Designing a Minibinder for a PARP Catalytic Domain from Vitrella brassicaformis

The target is a PARP catalytic domain-containing protein from Vitrella brassicaformis. Domains of this family are best known for transferring ADP-ribose from NAD+ onto other molecules.

Target sequence: MIAYHQTDEKSAKNIYHRGVDISLCQPYIAGKGFYTTSREDYTHHKAHNRGFMVKLGLRLGRARIFDEDGRGRARARGPLNEPLDGERLKAMGYDSVIVAYTNFLEYIIYEGARAVPLDWYPYPRQRH

The binder is a minibinder of 64 residues.

Starting design: SEEERENLSPEEKEDLTKEILEVVKEMVKKGNYKGIKLIKSLLDYYFTEEEKKKILKKMEEIEQ

Here is the predicted structure of the unmutated complex.
Amino acid sequence: MIAYHQTDEKSAKNIYHRGVDISLCQPYIAGKGFYTTSREDYTHHKAHNRGFMVKLGLRLGRARIFDEDGRGRARARGPLNEPLDGERLKAMGYDSVIVAYTNFLEYIIYEGARAVPLDWYPYPRQRH
Amino acid sequence: SEEERENLSPEEKEDLTKEILEVVKEMVKKGNYKGIKLIKSLLDYYFTEEEKKKILKKMEEIEQ
């Protein structure tokens, strides 16, 4: 699965060369994990740090799927406010989370080995 | 391509199908047809063409 993650230059460089390290990730709507989008142009909406894009190949495995509630909160038929983390999801038999927003999918992984960095570059892209 | 497809067990595929159909039901209730289109894009990643056709038919029934 092709996915995108926007961050600062230092973090993008580290992810590209060293891979994804979940221990460095902050918790958000789906807990402590690595958050990506299906579309490059929707990373800006979700990014806490900006300036560089990382393009990745993801192995999502068995995903738990949510839709958002129109306020940017994941709202599947399960508990949306329940803490979701890698150990809890693994105990339930899940490897990843997918959140369906209006215009893009968000993919969350909890193991760095599920991501293969493919490219990194300044974002927005340099114009010629 | 098949090289990019996630290899799930038959039980895992059945469970994922149930999750997809339940999310689609919620999306129909909200009128989120763009989200339904996005969910359809996952089918090629997880399912064979034959499995995808069956799931799409069930999704169409929910959308009606």
């Amino acid at each position: 699965m092709i996915a995108y993650h926007q961050t600062d230059e230092k973090s993008a460089k580290n992810i590209y060369h060293r891979g994804v390290d979940i221990s460095l990730c902050q918790p958000y709507i789906a807990g402590k994990g690595f958050y990506t989008t299906s579309r490059e142009d929707y990373t800006h909406h979700k990014a806490h740090n900006r300036g560089f894009m990382v393009k990745l190949g993801l192995r999502l495995g068995r995903a738990r799927i949510f839709d958002e509630d129109g306020r940017g909160r994941a709202r599947a038929r399960g508990p949306l406010n329940e803490p979701l983390d890698g150990e809890r999801l693994k105990a339930m038999g899940y490897d990843s989370v997918i959140v369906a927003y209006t215009n893009f999918l968000e993919y969350i992984i909890y193991e760095g080995a599920r991501a293969v960095p493919l490219d990194w570059y300044p974002y927005p892209r340099q114009r010629h | 391509s098949e090289e990019e497809r996630e290899n799930l067990s038959p039980e895992e595929k059945e469970d994922l199908t149930k999750e997809i159909l339940e999310v689609v039901k919620e999306m129909v209730k909200k009128g989120n047809y763009k989200g339904i289109k996005l969910i359809k894009s996952l089918l090629d990643y997880y399912f064979t063409e034959e499995e995808k056709k069956k799931i799409l038919k069930k999704m169409e029934e929910i959308e009606q």

The site on the target combines strands and loops. Its greasy surface includes target residues L58, I65, I98, A100 and L105, while R59, R62, R64 and R75 bring positive charge, and D67 and E68 negative charge. Backbone groups around L58 to I65 are also within reach of a binder's side chains.

In the starting design, binder residues L16 and V23 on helix 1 pack against target I65, while L38, I39 and L42 on helix 2 cover A100, I98 and the stretch from N103 to L105. Polar contacts surround this core: D15 pairs with target R62, K30 with target D67, and E6, E19, Y45 and Y46 reach backbone groups.

The structures and binding outcomes described here are computed, not measured. Each design is compared with the baseline, the best design so far.

The first design makes the swap L38Y, on helix 2. The calculation neither favors nor disfavors it, so the baseline stays. L38 packs against target N103, F104 and L105. Y38 keeps those neighbors, adds T102, and hydrogen-bonds to R39 and the backbone of N103. Small contacts by L8, D15 and M27 disappear elsewhere, which may offset the gain.

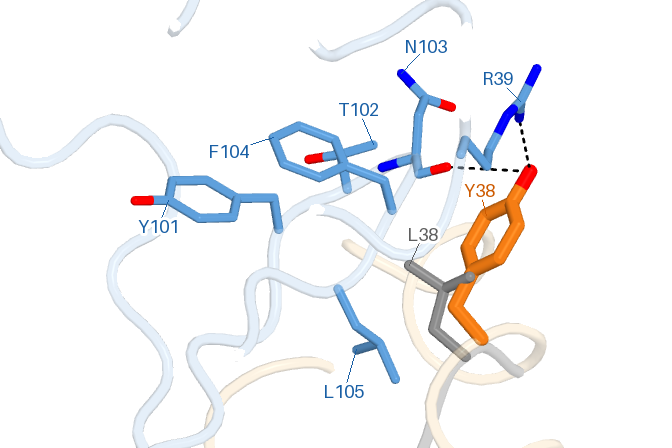
Close-up of L38Y, with the old side chain gray, the new one orange, and target residues R39, Y101, T102, N103, F104 and L105 blue. These views use one predicted model apiece and draw its polar contacts as dashes; the text goes by what most predictions agree on, which may be fewer bonds.

The next design changes two neighbors on helix 2, Y45L and Y46E. It is strongly disfavored by the calculation, and the baseline stays. Y45 packs against target M1 and hydrogen-bonds to the backbone of L58 and L60; Y46 hydrogen-bonds to the backbone of G61. The model cannot place either replacement reliably. Leucine has no side-chain polar group to replace the tyrosine hydroxyl, a likely part of the loss, but the two swaps are not separated.

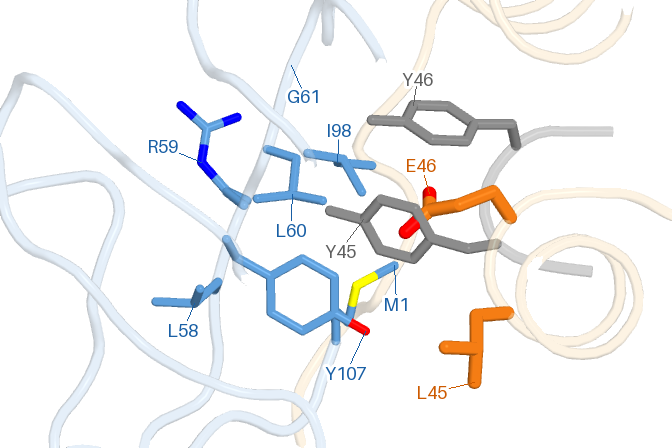
Close-up of Y45L and Y46E, with target residues M1, L58, R59, L60, G61, I98 and Y107.

K18E reverses a charge on helix 1. The calculation favors this design, and it becomes the baseline. K18 has no lasting partner on the target, whereas E18 forms a salt bridge with target R73. D15 also engages R73, giving up its packing against R62, and E6 pairs with R59. An acid probably suits this arginine-rich surface better than a lysine does.

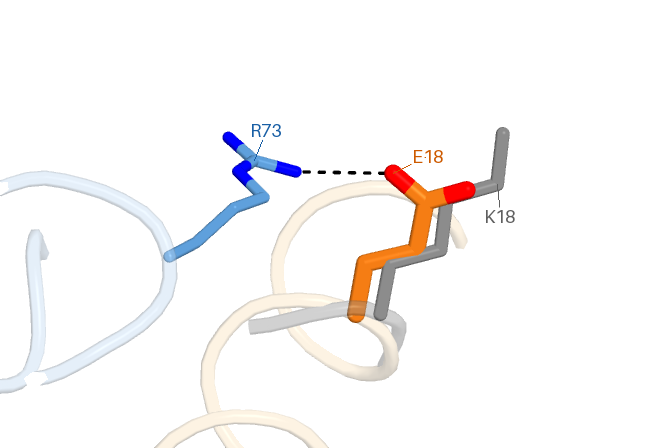
Close-up of K18E, with target residue R73.

Onto that baseline go E19Q on helix 1 and L38V on helix 2. The pair is favored, and the baseline moves again. E19 has salt bridges with target R64 and R73 and a hydrogen bond to the backbone of I65. Q19 gives up the salt bridges but hydrogen-bonds to R64 and to the backbone of both A63 and I65. V38 keeps the packing of L38 against N103, F104 and L105. A neutral amide can evidently serve at position 19 in the model, though the gain belongs to the pair.

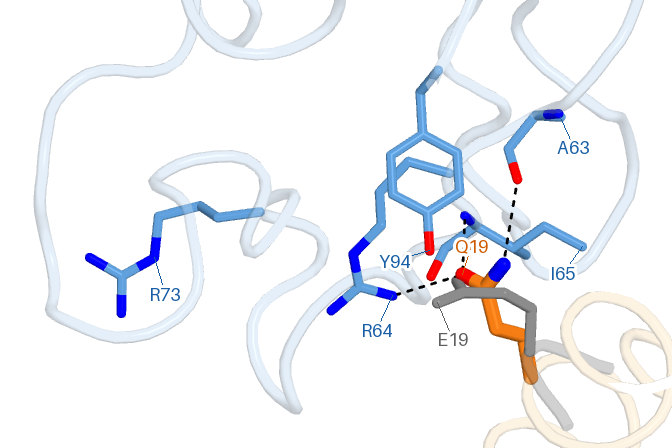
Close-up of E19Q, with target residues A63, R64, I65, R73 and Y94.

D15P on helix 1 and Y46K on helix 2 come next. Together they are heavily disfavored by the calculation, leaving the baseline unchanged. D15 pairs with target R62 and hydrogen-bonds to Y94; Y46 hydrogen-bonds to the backbone of G61. Neither new residue is placed with confidence. Proline carries no charge to offer R62 and fits poorly within a helix, which probably contributes, but the share of each swap is unknown.

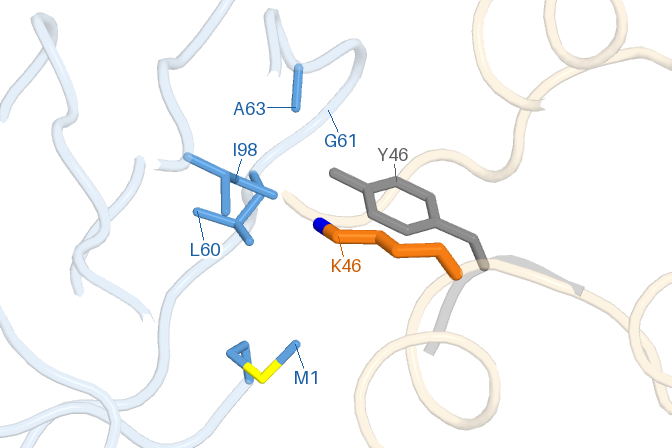
Close-up of Y46K, the variant laid onto the earlier design's pose, with target residues M1, L60, G61, A63 and I98.

I39S stands alone, on helix 2. The calculation disfavors it by a wide margin, and the baseline stays. I39 makes only light contact with target I65, A100 and L105; S39 makes no lasting contact, and the whole binder settles in a different pose. Putting a small polar side chain in a greasy setting is a plausible cause, although such light contacts alone do not account for so large an effect.

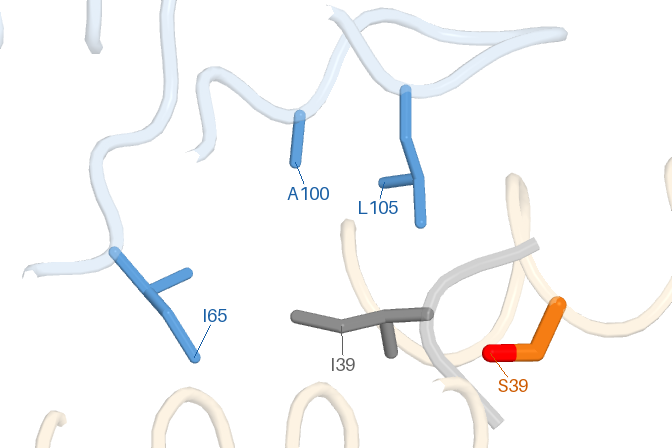
Close-up of I39S, with target residues I65, A100 and L105.

The next design pairs L16F on helix 1 with Y45L on helix 2. It is disfavored, though less severely than the previous design, and the baseline holds. F16 keeps target I65 and adds I98, and E6 gains contacts with L60. L45, however, retains only M1, without the hydrogen bonds Y45 makes to the backbone of L58 and L60. Those lost bonds may outweigh the added packing.

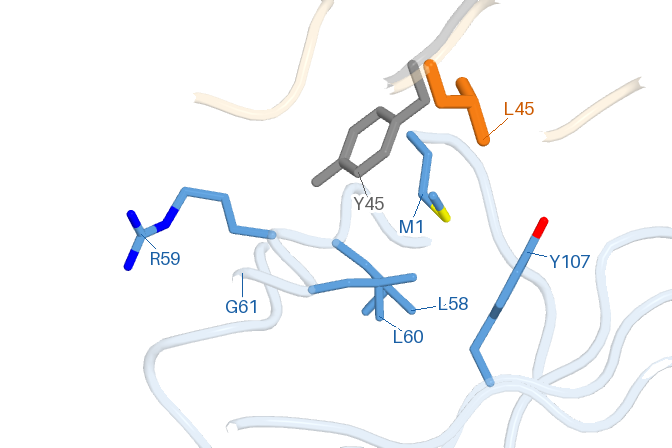
Close-up of Y45L, with target residues M1, L58, R59, L60, G61 and Y107.

E26S sits on helix 1 and Y33F at the start of helix 2. The calculation favors the combination, which becomes the baseline. E26 only grazes target D67, while S26 hydrogen-bonds to it. Position 33 has no lasting target contact before or after. E18 and E22 now rest against L80, and E22 against P79, while I20 leaves I65. Replacing an acid beside an acid removes a likely repulsion, though Y33F could also contribute.

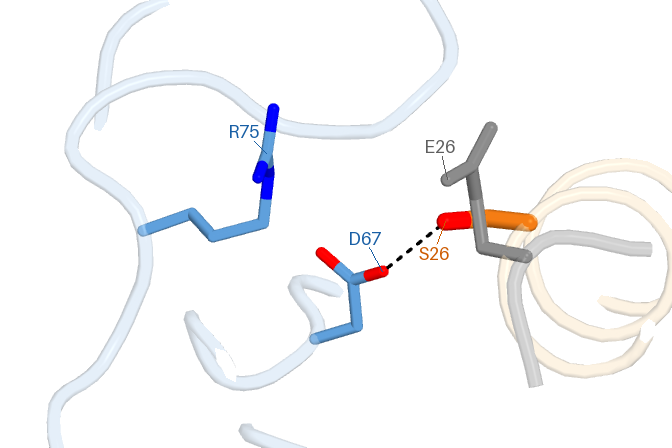
Close-up of E26S, with target residues D67 and R75.

L8T in the N-terminal loop accompanies Y45F on helix 2. This design is strongly disfavored, so the baseline stays. L8 lightly touches target G61 and R62; T8 has no lasting contact with either. F45 still packs against M1 but, lacking a hydroxyl, loses the hydrogen bonds to the backbone of L58 and L60. E6 also loses its hold on G61. The missing hydroxyl is a reasonable partial explanation, but L8T is not ruled out.

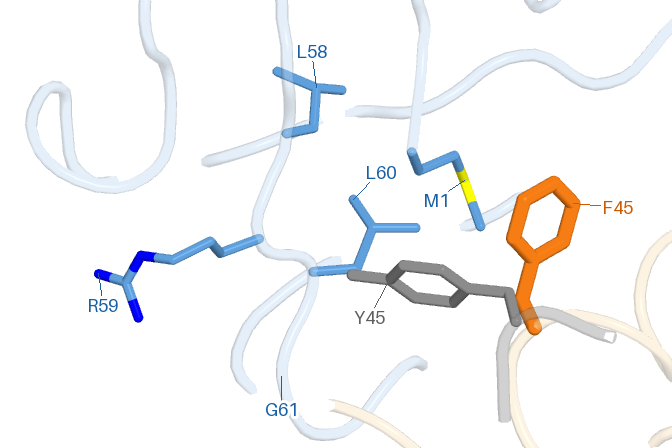
Close-up of Y45F, with target residues M1, L58, R59, L60 and G61.

L8K tests the loop position by itself. Again the calculation disfavors the design strongly, and the baseline remains. K8 brushes the same target residues as L8, G61 and R62, but E6 loses its hydrogen bond to the backbone of G61, and E18 and E22 lose packing. A positive charge near R62 is probably unwelcome, yet the contacts do not fully explain the size of the drop.

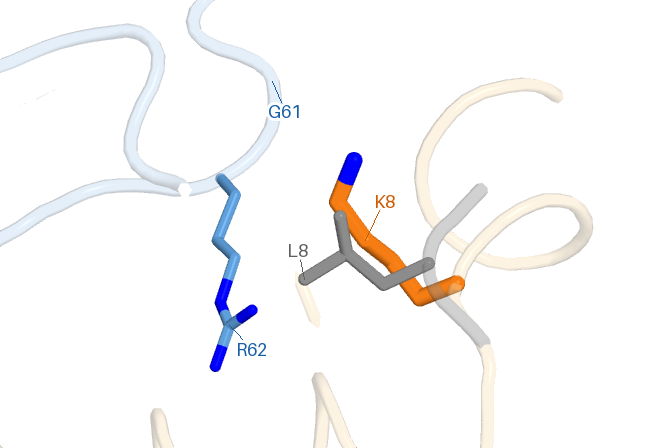
Close-up of L8K, with target residues G61 and R62.

L16K on helix 1 is combined with L42I on helix 2. The result is strongly disfavored, and the baseline does not move. L16 packs against target I65; K16 instead hydrogen-bonds to the backbone of G61. I42 keeps the contacts of L42 with I98 and L105. A charged side chain in place of a greasy one beside I65 is the likelier problem, but the swaps were not tested apart.

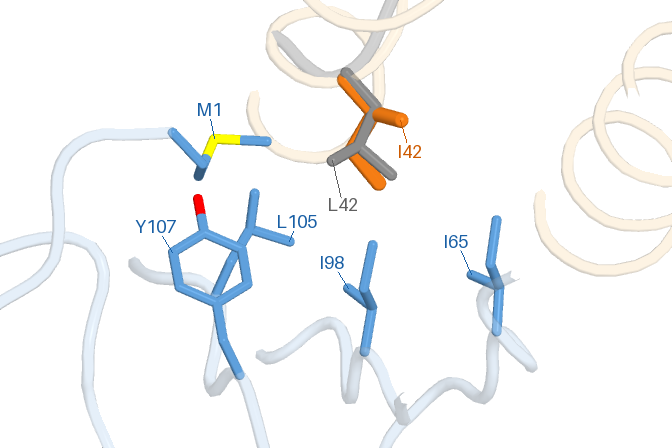
Close-up of L42I, with target residues M1, I65, I98, L105 and Y107.

M27L on helix 1 joins V38L on helix 2. The calculation disfavors this design, and the baseline stays. M27 packs against target A100, but L27 only grazes D67. L38 covers N103, F104 and L105 just as V38 does. I39 picks up A100, while E18 and E22 lose L80. The weaker contact at position 27 may matter, but the pair leaves this open.

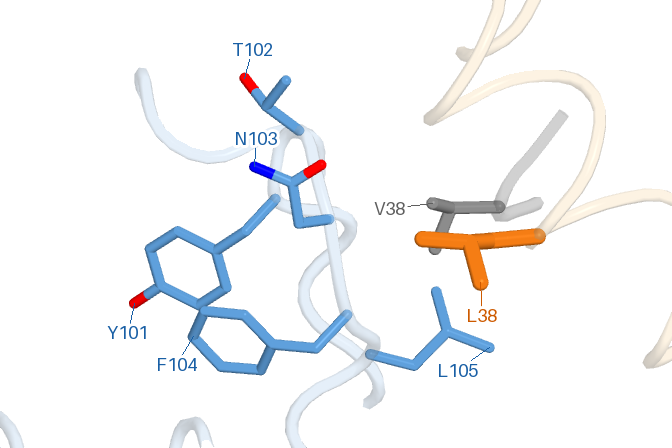
Close-up of V38L, with target residues Y101, T102, N103, F104 and L105.

E22D on helix 1 and L42Y on helix 2 are tried together. They are strongly disfavored by the calculation, and the baseline is kept. E22 packs against target P79 and L80, whereas the shorter D22 lies against R73. L42 sits on I98 and L105; Y42 keeps L105, loses I98, and turns to target residues M1 and S38, with a hydrogen bond to S38. Tyrosine is bulkier and more polar than leucine, so it may suit this greasy spot poorly.

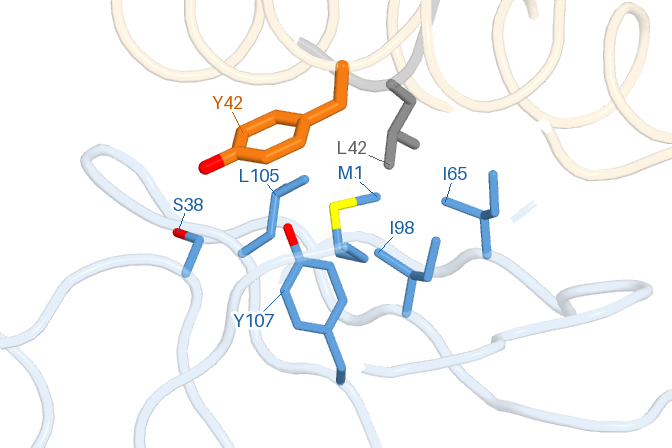
Close-up of L42Y, with target residues M1, S38, I65, I98, L105 and Y107.

E6Q, in the N-terminal loop, removes a charge at nearly constant size. The calculation rates it level with the baseline, which stays. E6 packs against target G61 and hydrogen-bonds to the backbone of L60 and G61. Q6 keeps G61 but loses L60, and E22 loses L80. An amide can still hydrogen-bond, which probably explains why so little changes.

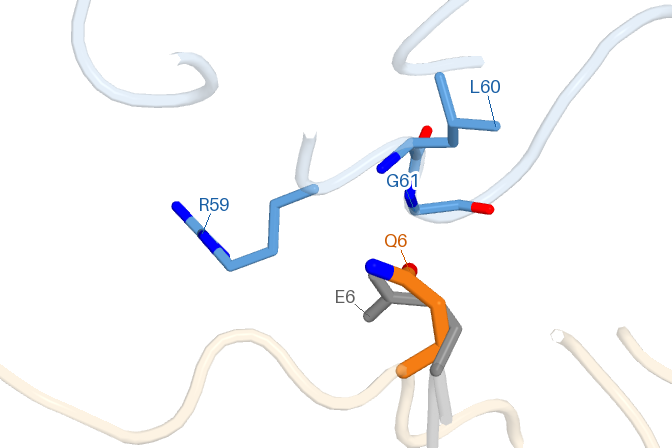
Close-up of E6Q, with target residues R59, L60 and G61.

K30M on helix 1 comes with Y45K on helix 2. The calculation strongly disfavors the design, and the baseline stands. K30 forms a salt bridge with target D67 and hydrogen-bonds to the backbone of E68, despite lying near the like-charged R75. M30 packs against I65 instead. K45 merely grazes target residues Y4 and S38, losing the contacts of Y45 with M1, L58 and L60, and the pose shifts. Losing the charge that pairs with D67 probably hurts, but Y45K clouds the reading.

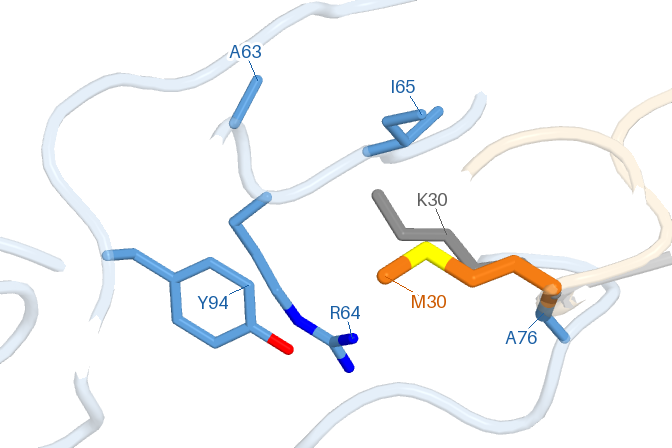
Close-up of K30M, the old binder laid onto the new pose, with target residues A63, R64, I65, A76 and Y94.

E6D in the loop is joined by K34E on helix 2. This design is disfavored, and the baseline is unchanged. D6 makes none of the contacts that E6 has with target L60 and G61. K34 packs against T102, while E34 only skims T102 and N103, and N32 loses its hydrogen bond to T102. Aspartate's shorter side chain may not reach, though K34E shares the result.

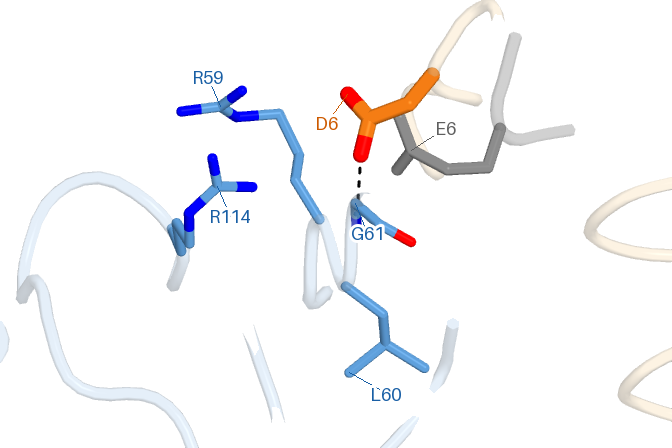
Close-up of E6D, with target residues R59, L60, G61 and R114.

Q19R and V23H both fall on helix 1. The pair is strongly disfavored by the calculation, leaving the baseline in place. Q19 packs against target R64 and I65 and hydrogen-bonds to the backbone of A63 and I65; V23 packs against I65 and P79. Neither replacement has a dependable position in the model. An arginine beside target R64 invites repulsion, a likely factor, but V23H cannot be excluded.

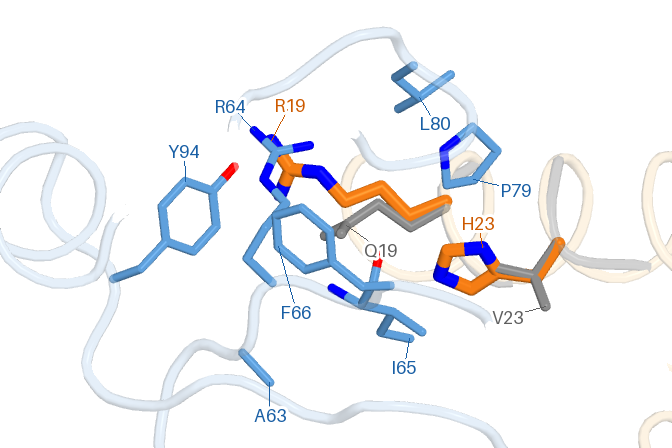
Close-up of Q19R and V23H, the variant laid onto the earlier design's pose, with target residues A63, R64, I65, F66, P79, L80 and Y94.

E18H and Q19T are adjacent on helix 1. The calculation disfavors them strongly, and the baseline stays. E18 packs against target L80, but H18 finds no lasting contact. T19 still touches I65 but loses R64 and the hydrogen bonds to the backbone of A63 and I65. Threonine is shorter than glutamine and may not reach them; the effect of E18H is not separated.

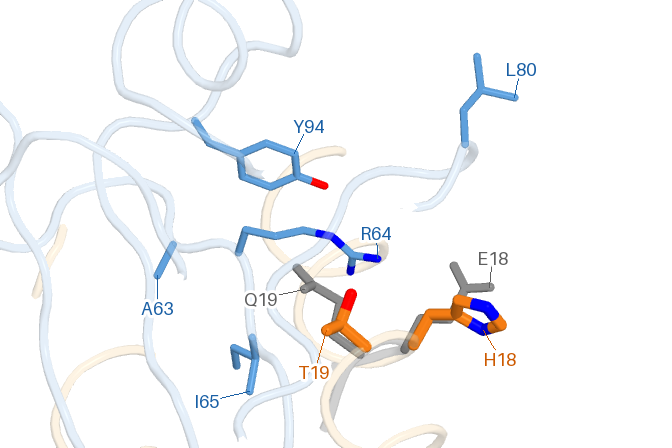
Close-up of Q19T and E18H, with target residues A63, R64, I65, L80 and Y94.

The best design overall is therefore the one that carries K18E, E19Q, L38V, E26S and Y33F. The calculation favors it over the starting design by a large margin, and its predicted interface is modelled with confidence.

Final design: SEEERENLSPEEKEDLTEQILEVVKSMVKKGNFKGIKVIKSLLDYYFTEEEKKKILKKMEEIEQ

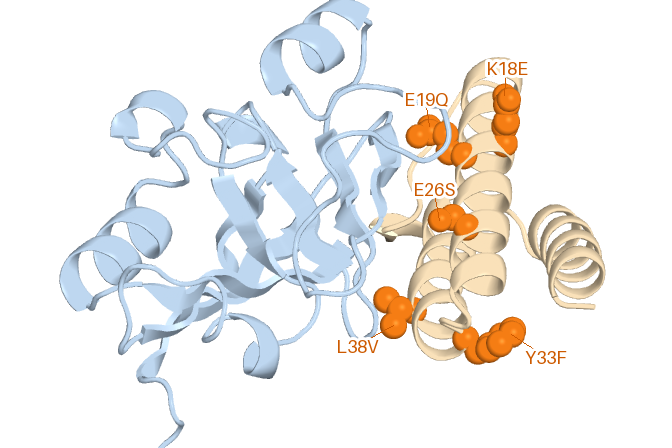
The whole final complex, target pale blue and binder pale orange, with the side chains that differ from the start as orange spheres.

What the predictions favor is a greasy core ringed by well-matched polar contacts. On helix 1, L16 and V23 cover target I65, and M27 covers A100. On helix 2, L42 covers I98 and L105, while position 38 covers N103 to L105 and tolerates valine, leucine or tyrosine in contact terms. I39 should stay greasy: serine alone is strongly disfavored there.

Around the core, Y45 appears to need both its ring and its hydroxyl, and Y46 its hydrogen bond to G61, though every swap at these positions came with another. Position 6 accepts glutamate or glutamine; aspartate loses contact. Position 19 favors a side chain long enough to hydrogen-bond to the backbone of A63 and I65, without positive charge. D15 suits R62, K30 suits D67, and serine at 26 suits D67 better than an acid seems to. Glutamate at 18 is favored over lysine, although in the final design it rests against L80 rather than pairing with R73.

The predictions advise against lysine at position 8, and more tentatively against charge at 16, proline at 15, and shortened side chains at 19 and 22. Where swaps were made together, these remain suggestions worth testing one at a time.